Researcher: A glutamine sits in a loop of the target, right beside a short strand. The target is a STAS domain-containing protein from Priestia, possibly just one domain of it, and the binder is a helical minibinder of 84 residues.

Target: MLIEKGISVLPLIGTLNERRIKMLYNSFTSRNTSSKDRYLILDVSGLAQFNDSFGRDILNIYNWLKLMGTQLVLTGISPNMAIHMSTIEDDMSFILVYQNIKDALPKLRL

Starting binder: MAADRLKELLDAGDMEGATRLMAEAKESPDREDFREAREVGIEFIREGRFKKKIPAVGFIQLLAEDDEELEELQREADEILEAQ

Backbone model:
Amino acid sequence: MLIEKGISVLPLIGTLNERRIKMLYNSFTSRNTSSKDRYLILDVSGLAQFNDSFGRDILNIYNWLKLMGTQLVLTGISPNMAIHMSTIEDDMSFILVYQNIKDALPKLRL
Amino acid sequence: MAADRLKELLDAGDMEGATRLMAEAKESPDREDFREAREVGIEFIREGRFKKKIPAVGFIQLLAEDDEELEELQREADEILEAQ
């Protein structure tokens, strides 16, 4: 979902599982061949459930997008998701995080 | 009592514990206890004592009572991070 040139939004709704994650990787690869985004906003505000691998999945998505020259931006993280991610030893400081899409867009246009 | 416990957790750098306690306080019928804990949490954010953005993003959501306050607290936290 292209919001404006170089910025796309991908809302995740429902449940994040291995099948959904594999579909995301295929989508990221496909996107790189047809258009080149500087930023991908992954909005997780619609996720009803997530499993213990959520933080690692986010890191893997970040690394995949980075290889394609796209910066991962996370929006809509709940307090429970933030707790889970804070238990992970890996440094996540290089993932851009904002409260919501409205907050993120002005910062990415700069 | 939640305010004292929150301060102890924040002083120890235990953002997971602080977030859990703040969530519990928010759901408590004791509204004064929640407000006192909220003030401790807001001071923690404004003093720039947080080290990582992701835990702060989640924690701020529990402090803010409306969208305007959420935007303001997050903007203050972002400015602090950019200054470092």

How does the binder meet that glutamine?

Modeller: Every structure and binding effect here is computed, not measured. The glutamine is the target's Q99, held by binder helices 4 and 5. Helix 4 also covers the target's strand residue V97 and helical P79, A82 and M85, while helix 2 rests on its I83. Helix 5 carries acids near the target's K102 and K107.

Researcher: Take the binder mutant V57D+G58I+I60S+D78V. V57 touches the target's V97 and Q99, G58 grazes its P79 and A82, I60 grazes its Q99, and D78 pairs with its K107. Does this bring stronger binding than the start?

Modeller: No, predicted binding weakens sharply, and no reliable pose emerges. Burying a charge against the target's V97 and crowding the glycine's narrow space are both plausible causes.

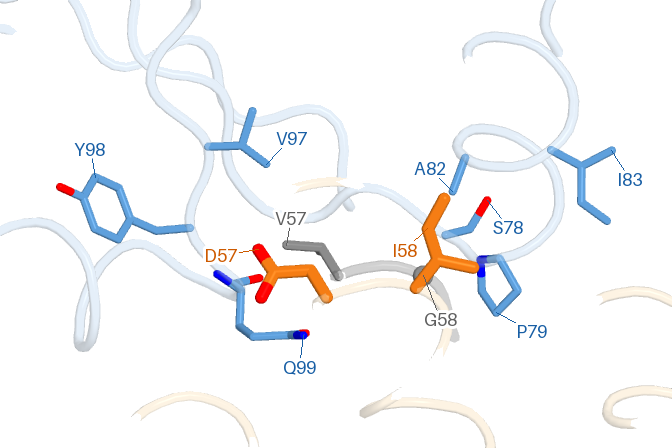
G58I and V57D overlaid on the earlier pose near the target's P79, A82 and V97, with old side chains gray, new ones orange and target residues blue. Here and below, any dashes link polar atoms that lie close in one sampled model; the description keeps to bonds found in a majority of the models.

Researcher: The binder's E16 lies against the target's I83, and E71 forms a salt bridge with its K102. Would you expect E16Y+E71A to destabilise the complex?

Modeller: Yes, it is likely much less stable. The tyrosine reaches the target's I83 and T87, but the binder's R20 leaves I83, and alanine cannot keep the salt bridge. Either loss could matter.

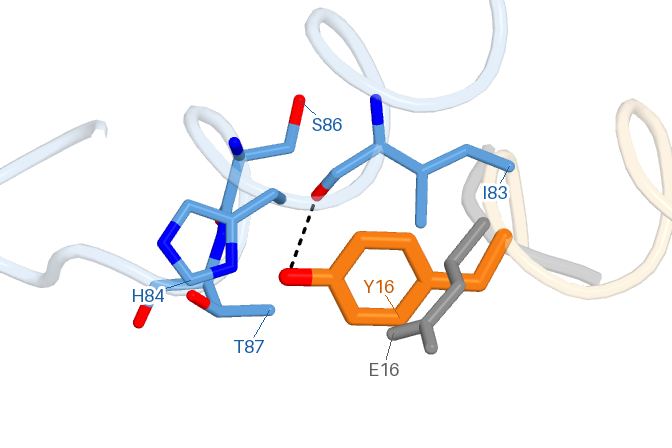
E16Y beside the target's I83, S86 and T87.

Researcher: I54, in helix 4, nestles among the target's A82, M85 and V97, and L70, in helix 5, leans on its Q99. Is binding better after I54M+L70K, or not?

Modeller: Not better; it is predicted to be far worse. The lysine still touches Q99, but the methionine trades the target's A82 for M92. The binder shifts, and its K53, V57 and Q61 lose hydrogen bonds to the target. The longer side chain may seat helix 4 differently.

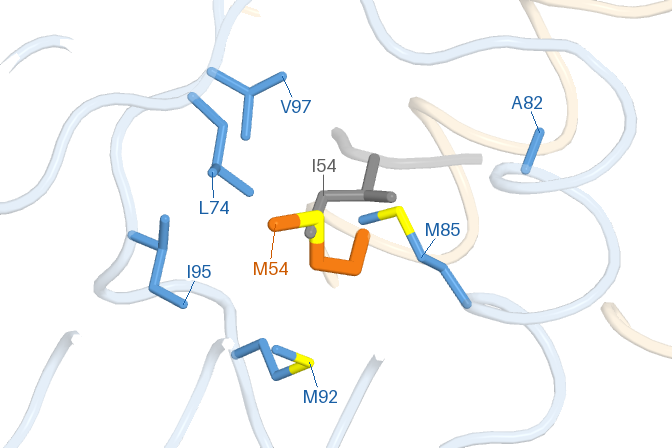
I54M among the target's A82, M85, M92 and V97.

Researcher: The binder's Q74 hydrogen-bonds to the target's Q99. Would E16H+G58P+I60L+Q74N, which also alters the contact with I83 and the two light contacts on helix 4, raise or lower binding relative to the running best?

Modeller: Lower it greatly, most likely, with no dependable placement. Proline could disrupt helix 4, and asparagine may be too short to reach Q99.

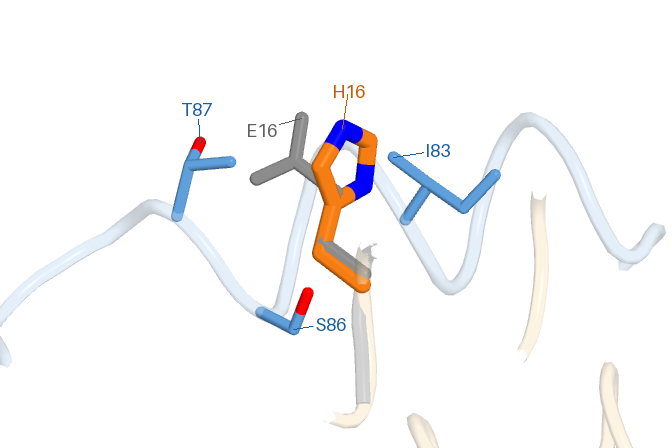
E16H overlaid on the earlier pose near the target's I83, S86 and T87.

Researcher: The binder's K53 hydrogen-bonds to the backbone of the target's V97. Q61 bonds to its I77 backbone and Q99, and rests on its P79. Does K53H+Q61R give the target a stronger partner?

Modeller: No, a weaker one in the prediction. Arginine keeps the glutamine's contacts and adds a bond to the Q99 backbone, while histidine only lies against V97. The lost lysine bond may outweigh the gain, though neither change is seen alone.

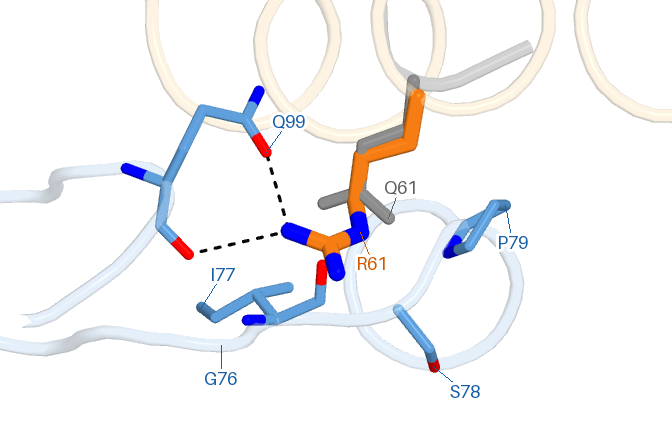
Q61R beside the target's I77, P79 and Q99.

Researcher: E16Q+R20A+K53I+Q61E alters two helix 2 contacts with the target's I83, plus both those hydrogen-bonding residues. Does stronger binding result?

Modeller: No, computed binding falls steeply and the pose is uncertain. Neither isoleucine nor charged glutamate has a side chain that can donate a hydrogen bond to a backbone carbonyl, and alanine offers I83 little surface.

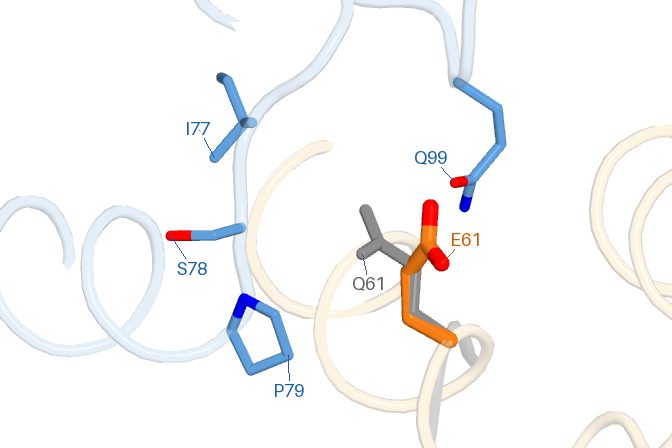
Q61E overlaid on the earlier pose near the target's I77, P79 and Q99.

Researcher: The binder's D11, in helix 1, has no steady contact, while R20, Q74 and D78 meet the target's I83, Q99 and K107 respectively. Would D11A+R20D+Q74L+D78F destabilise the complex?

Modeller: Yes, probably severely, as no convincing complex forms. Hydrophobic side chains cannot supply helix 5's hydrogen bond and salt bridge, and aspartate lacks arginine's long stem for covering I83.

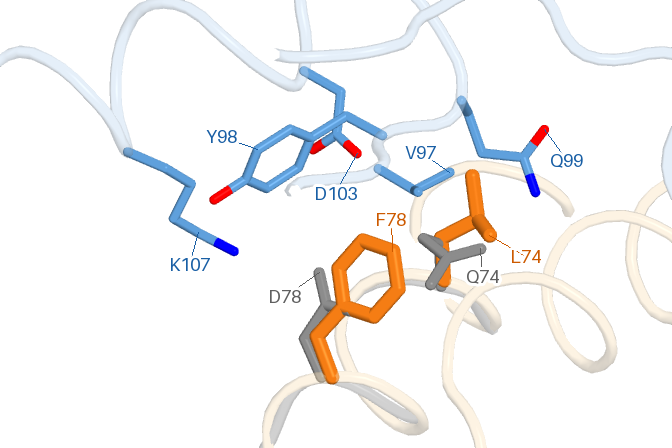
D78F and Q74L overlaid on the earlier pose near the target's Q99, D103 and K107.

Researcher: E43, in helix 3, makes no lasting contact. V57 and I60 lie by the target's Q99, and E71 pairs with its K102. Is binding better after E43R+V57I+I60P+E71D?

Modeller: It is predicted to be much worse, with no trustworthy pose. I suspect the proline, which removes a backbone hydrogen bond within helix 4. The changes at 57 and 71 are chemically mild.

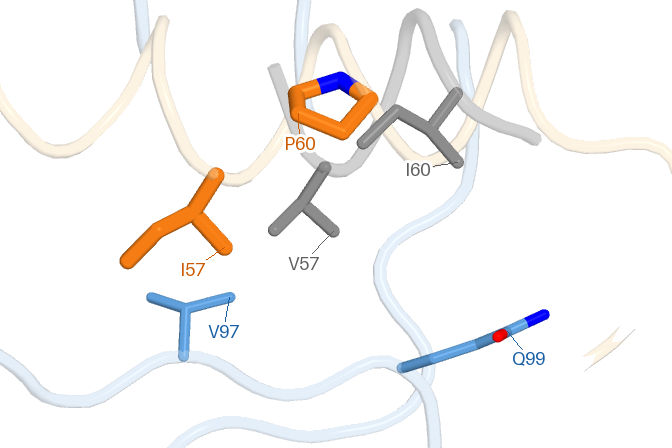
V57I and I60P near the target's V97 and Q99.

Researcher: K53, I54 and V57 all meet the target's V97, and L62 rests on its P79. Would K53R+I54V+V57I+L62V raise or lower binding?

Modeller: Lower it a lot, most likely; the binder finds no settled position. Each change is conservative, but shortening both 54 and 62 may leave gaps against the target's hydrophobic patch.

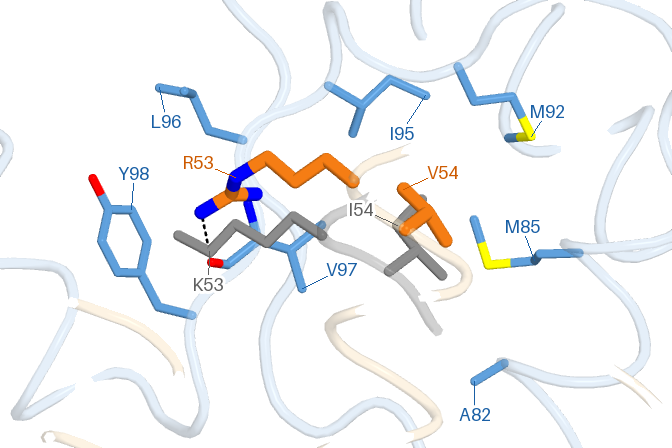
I54V and K53R near the target's A82, M85 and V97.

Researcher: V57 and Q61, a turn apart, both hydrogen-bond to the target's Q99, the valine through its backbone. Does V57Y+Q61T make a stronger partner?

Modeller: No, a far weaker one is predicted, in a different pose. Tyrosine lands on the target's I95, and threonine only brushes its I77, A82 and V97. The ring is probably too large for the original seat, and threonine too short to bridge I77 and Q99.

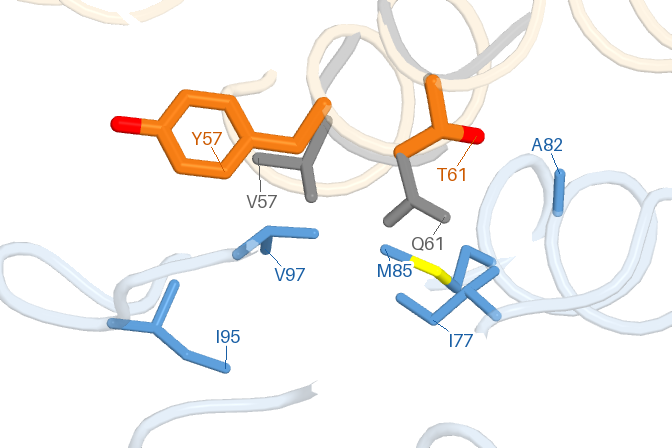
Q61T and V57Y near the target's I77, I95 and V97, with the old binder laid onto the new pose.

Researcher: E16W+K53L+G58Y+Q74Y replaces residues facing the target's I83, V97, P79 and Q99 respectively. Does it bind more strongly than the running best?

Modeller: No, modelled binding weakens greatly, without a credible pose. Leucine cannot make the lysine's hydrogen bond, and a ring at 58 probably holds helix 4 away from the target's P79 and A82.

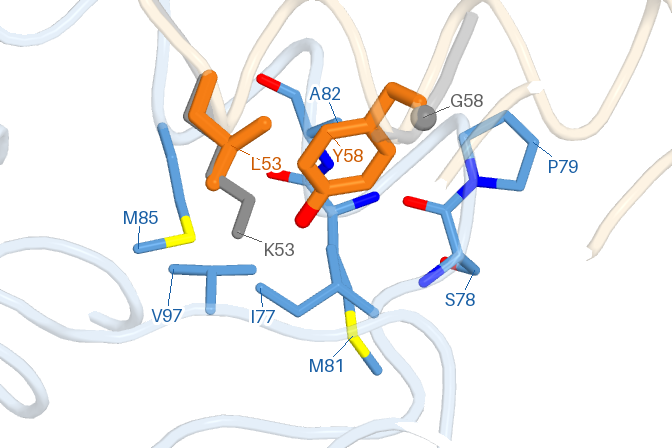
G58Y and K53L overlaid on the earlier pose near the target's P79, A82 and V97.

Researcher: E16 lies on the target's I83, and I60 just brushes its Q99. Would you expect E16V+I60V to destabilise the complex?

Modeller: No, it is likely stabilised, and this mutant becomes the running best. Both valines touch lightly, V16 at the target's I83, S86 and T87, and V60 at Q99. The binder's Q61 now also presses on Q99. Its E82 takes over the salt bridge with the target's K107 from D78, which no longer sits near the like charge of the target's D103. Smaller side chains may let the binder settle better, but the credit is shared.

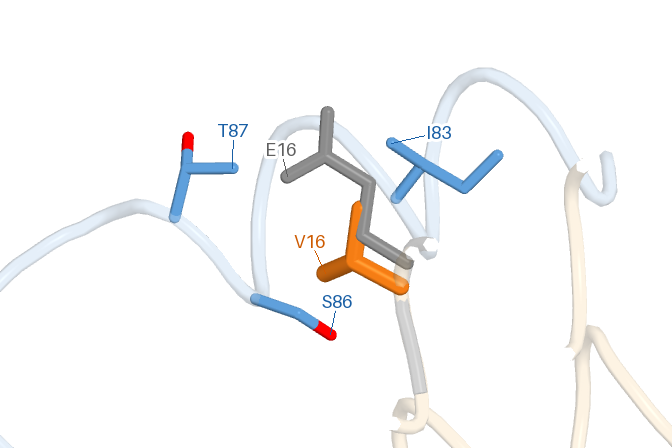
E16V beside the target's I83, S86 and T87.

Researcher: In that design, P55 grazes the target's S86, and V57 covers its I77 and V97 while bonding to Q99. Is binding better after P55L+V57I?

Modeller: Not better; it is predicted to be about unchanged, so neither change is kept. Leucine sits more fully on S86, and isoleucine spans the target's V97, Y98 and Q99. However, the binder's R20 leaves I83, Q61 loses its packing on Q99, and E82 loses its salt bridge. Gains and losses may cancel.

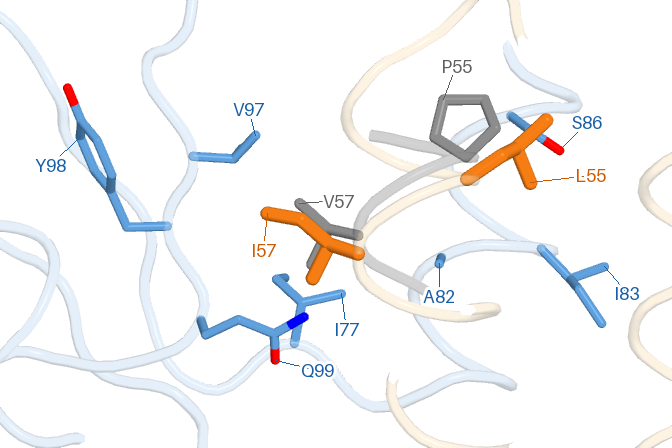
V57I and P55L near the target's S86, V97, Y98 and Q99.

Researcher: R20 lies along the target's I83, and L62 on its P79. Relative to the running best, would R20Q+L62F raise or lower binding?

Modeller: Lower it substantially, most likely, leaving no clear pose. Position 62 may need leucine's particular shape, or the shorter glutamine may cover I83 poorly.

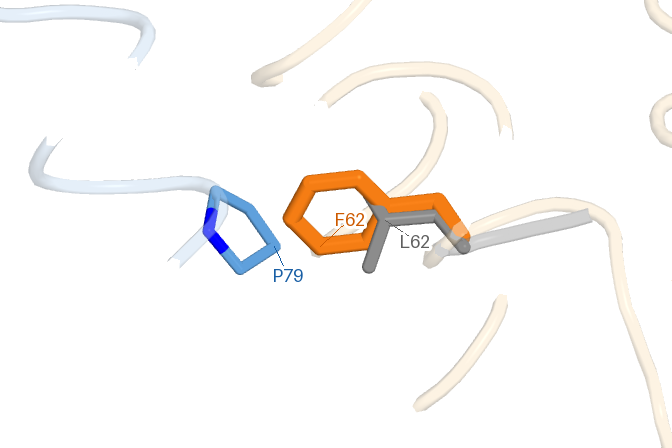
L62F overlaid on the earlier pose near the target's P79.

Researcher: R20D+K53Y+Q61L+L62I alters those two positions along with the residues bonding to the backbone of the target's V97 and I77. Is this a stronger partner?

Modeller: No, it is expected to be much weaker, and its placement is unresolved. Leucine at 61 cannot make either of the glutamine's hydrogen bonds, though any of these changes could contribute.

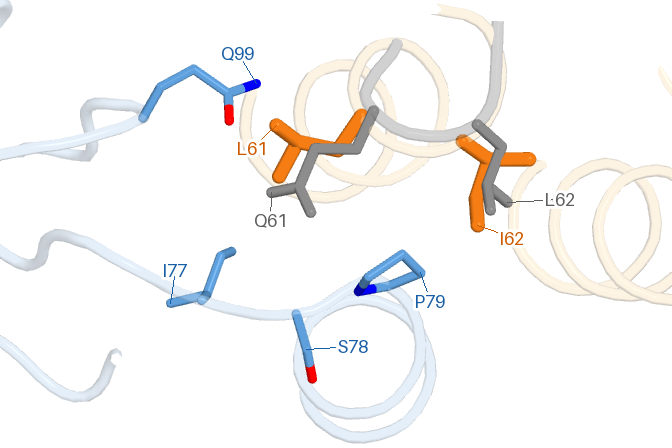
Q61L and L62I overlaid on the earlier pose near the target's I77, P79 and Q99.

Researcher: I54 fills the patch at the target's A82, M85 and V97. E71 and E82 pair with its K102 and K107, while D78 now has no steady partner. Does I54T+E71Q+D78N+E82P strengthen binding?

Modeller: No, predicted binding drops heavily and the binder shifts. Threonine bonds to the backbone of the target's I88 and D90, Q71 moves to its V97 and Y98, and the binder's K53 and V57 lose their hydrogen bonds. Losing a hydrophobic anchor and both salt bridges probably lets it slide.

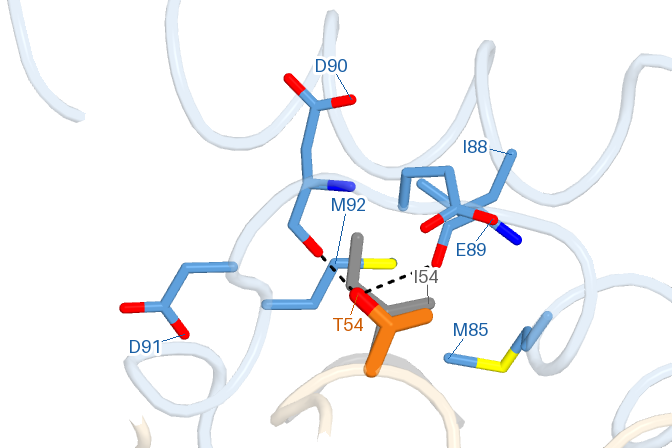
I54T near the target's I88, D90 and M92, with the old binder laid onto the new pose.

Researcher: E43 is still without a contact, V57 covers the target's I77 and V97, L70 leans on its Q99, and E71 pairs with its K102. Would E43R+V57I+L70Q+E71D destabilise the complex?

Modeller: No, it is likely stabilised, making this the running best. Q70 keeps the contact with Q99 and adds a hydrogen bond. I57 spans the target's V97, Y98 and Q99, D71 keeps the salt bridge, and R43 makes no steady contact. The new bond is a plausible source of the gain, though it is not isolated. The other three changes appeared earlier with I60P, which strengthens the suspicion about that proline.

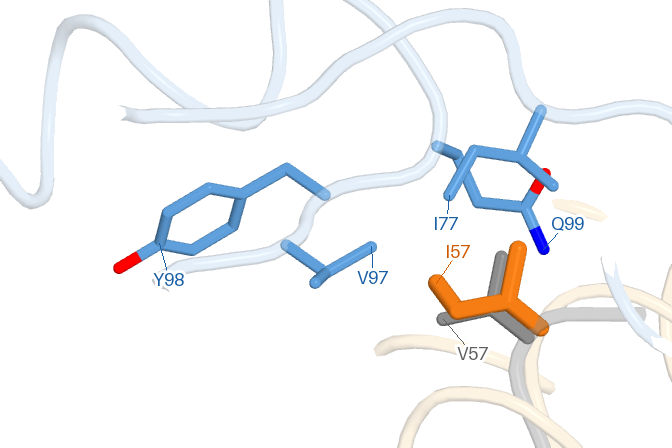
V57I beside the target's V97, Y98 and Q99.

Researcher: Which design is best overall?

Modeller: That one, carrying E16V+E43R+V57I+I60V+L70Q+E71D. It has a confidently modelled interface and is predicted to bind better than the start.

Final binder: MAADRLKELLDAGDMVGATRLMAEAKESPDREDFREAREVGIRFIREGRFKKKIPAIGFVQLLAEDDEEQDELQREADEILEAQ

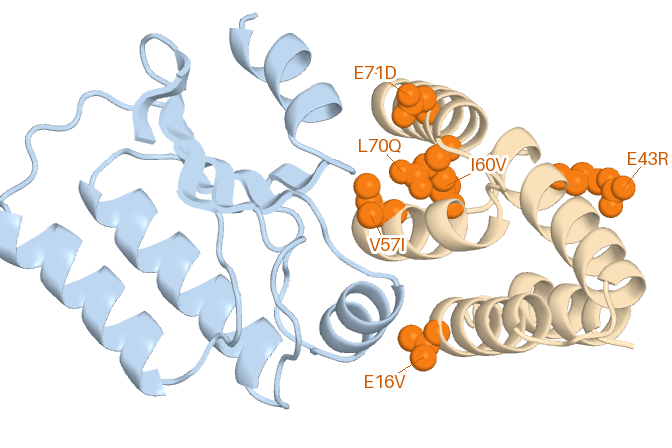
The final complex, with the target pale blue, the binder pale orange and side chains differing from the start as orange spheres.

Researcher: What does this target want from a binder?

Modeller: The predictions favor surrounding the target's Q99 with hydrogen bonds, from binder glutamines at 61, 70 and 74 and the backbone at 57. They favor K53 and Q61 bonding to the backbone of the target's V97 and I77. The hydrophobic patch suits closely fitted aliphatic side chains: isoleucine at 54, valine or isoleucine at 57, and leucine at 62, with glycine leaving room at 58. The binder's T19 and R20 cover the target's I83, valines suit the light contacts at 16 and 60, and acids at 71 and 82 meet the target's K102 and K107.

They disfavor proline at 58 or 60, aromatic rings at 16, 57, 58 or 62, and hydrophobic replacements for the hydrogen-bonding side chains. Because changes always come in groups here, these preferences are inferences from combinations.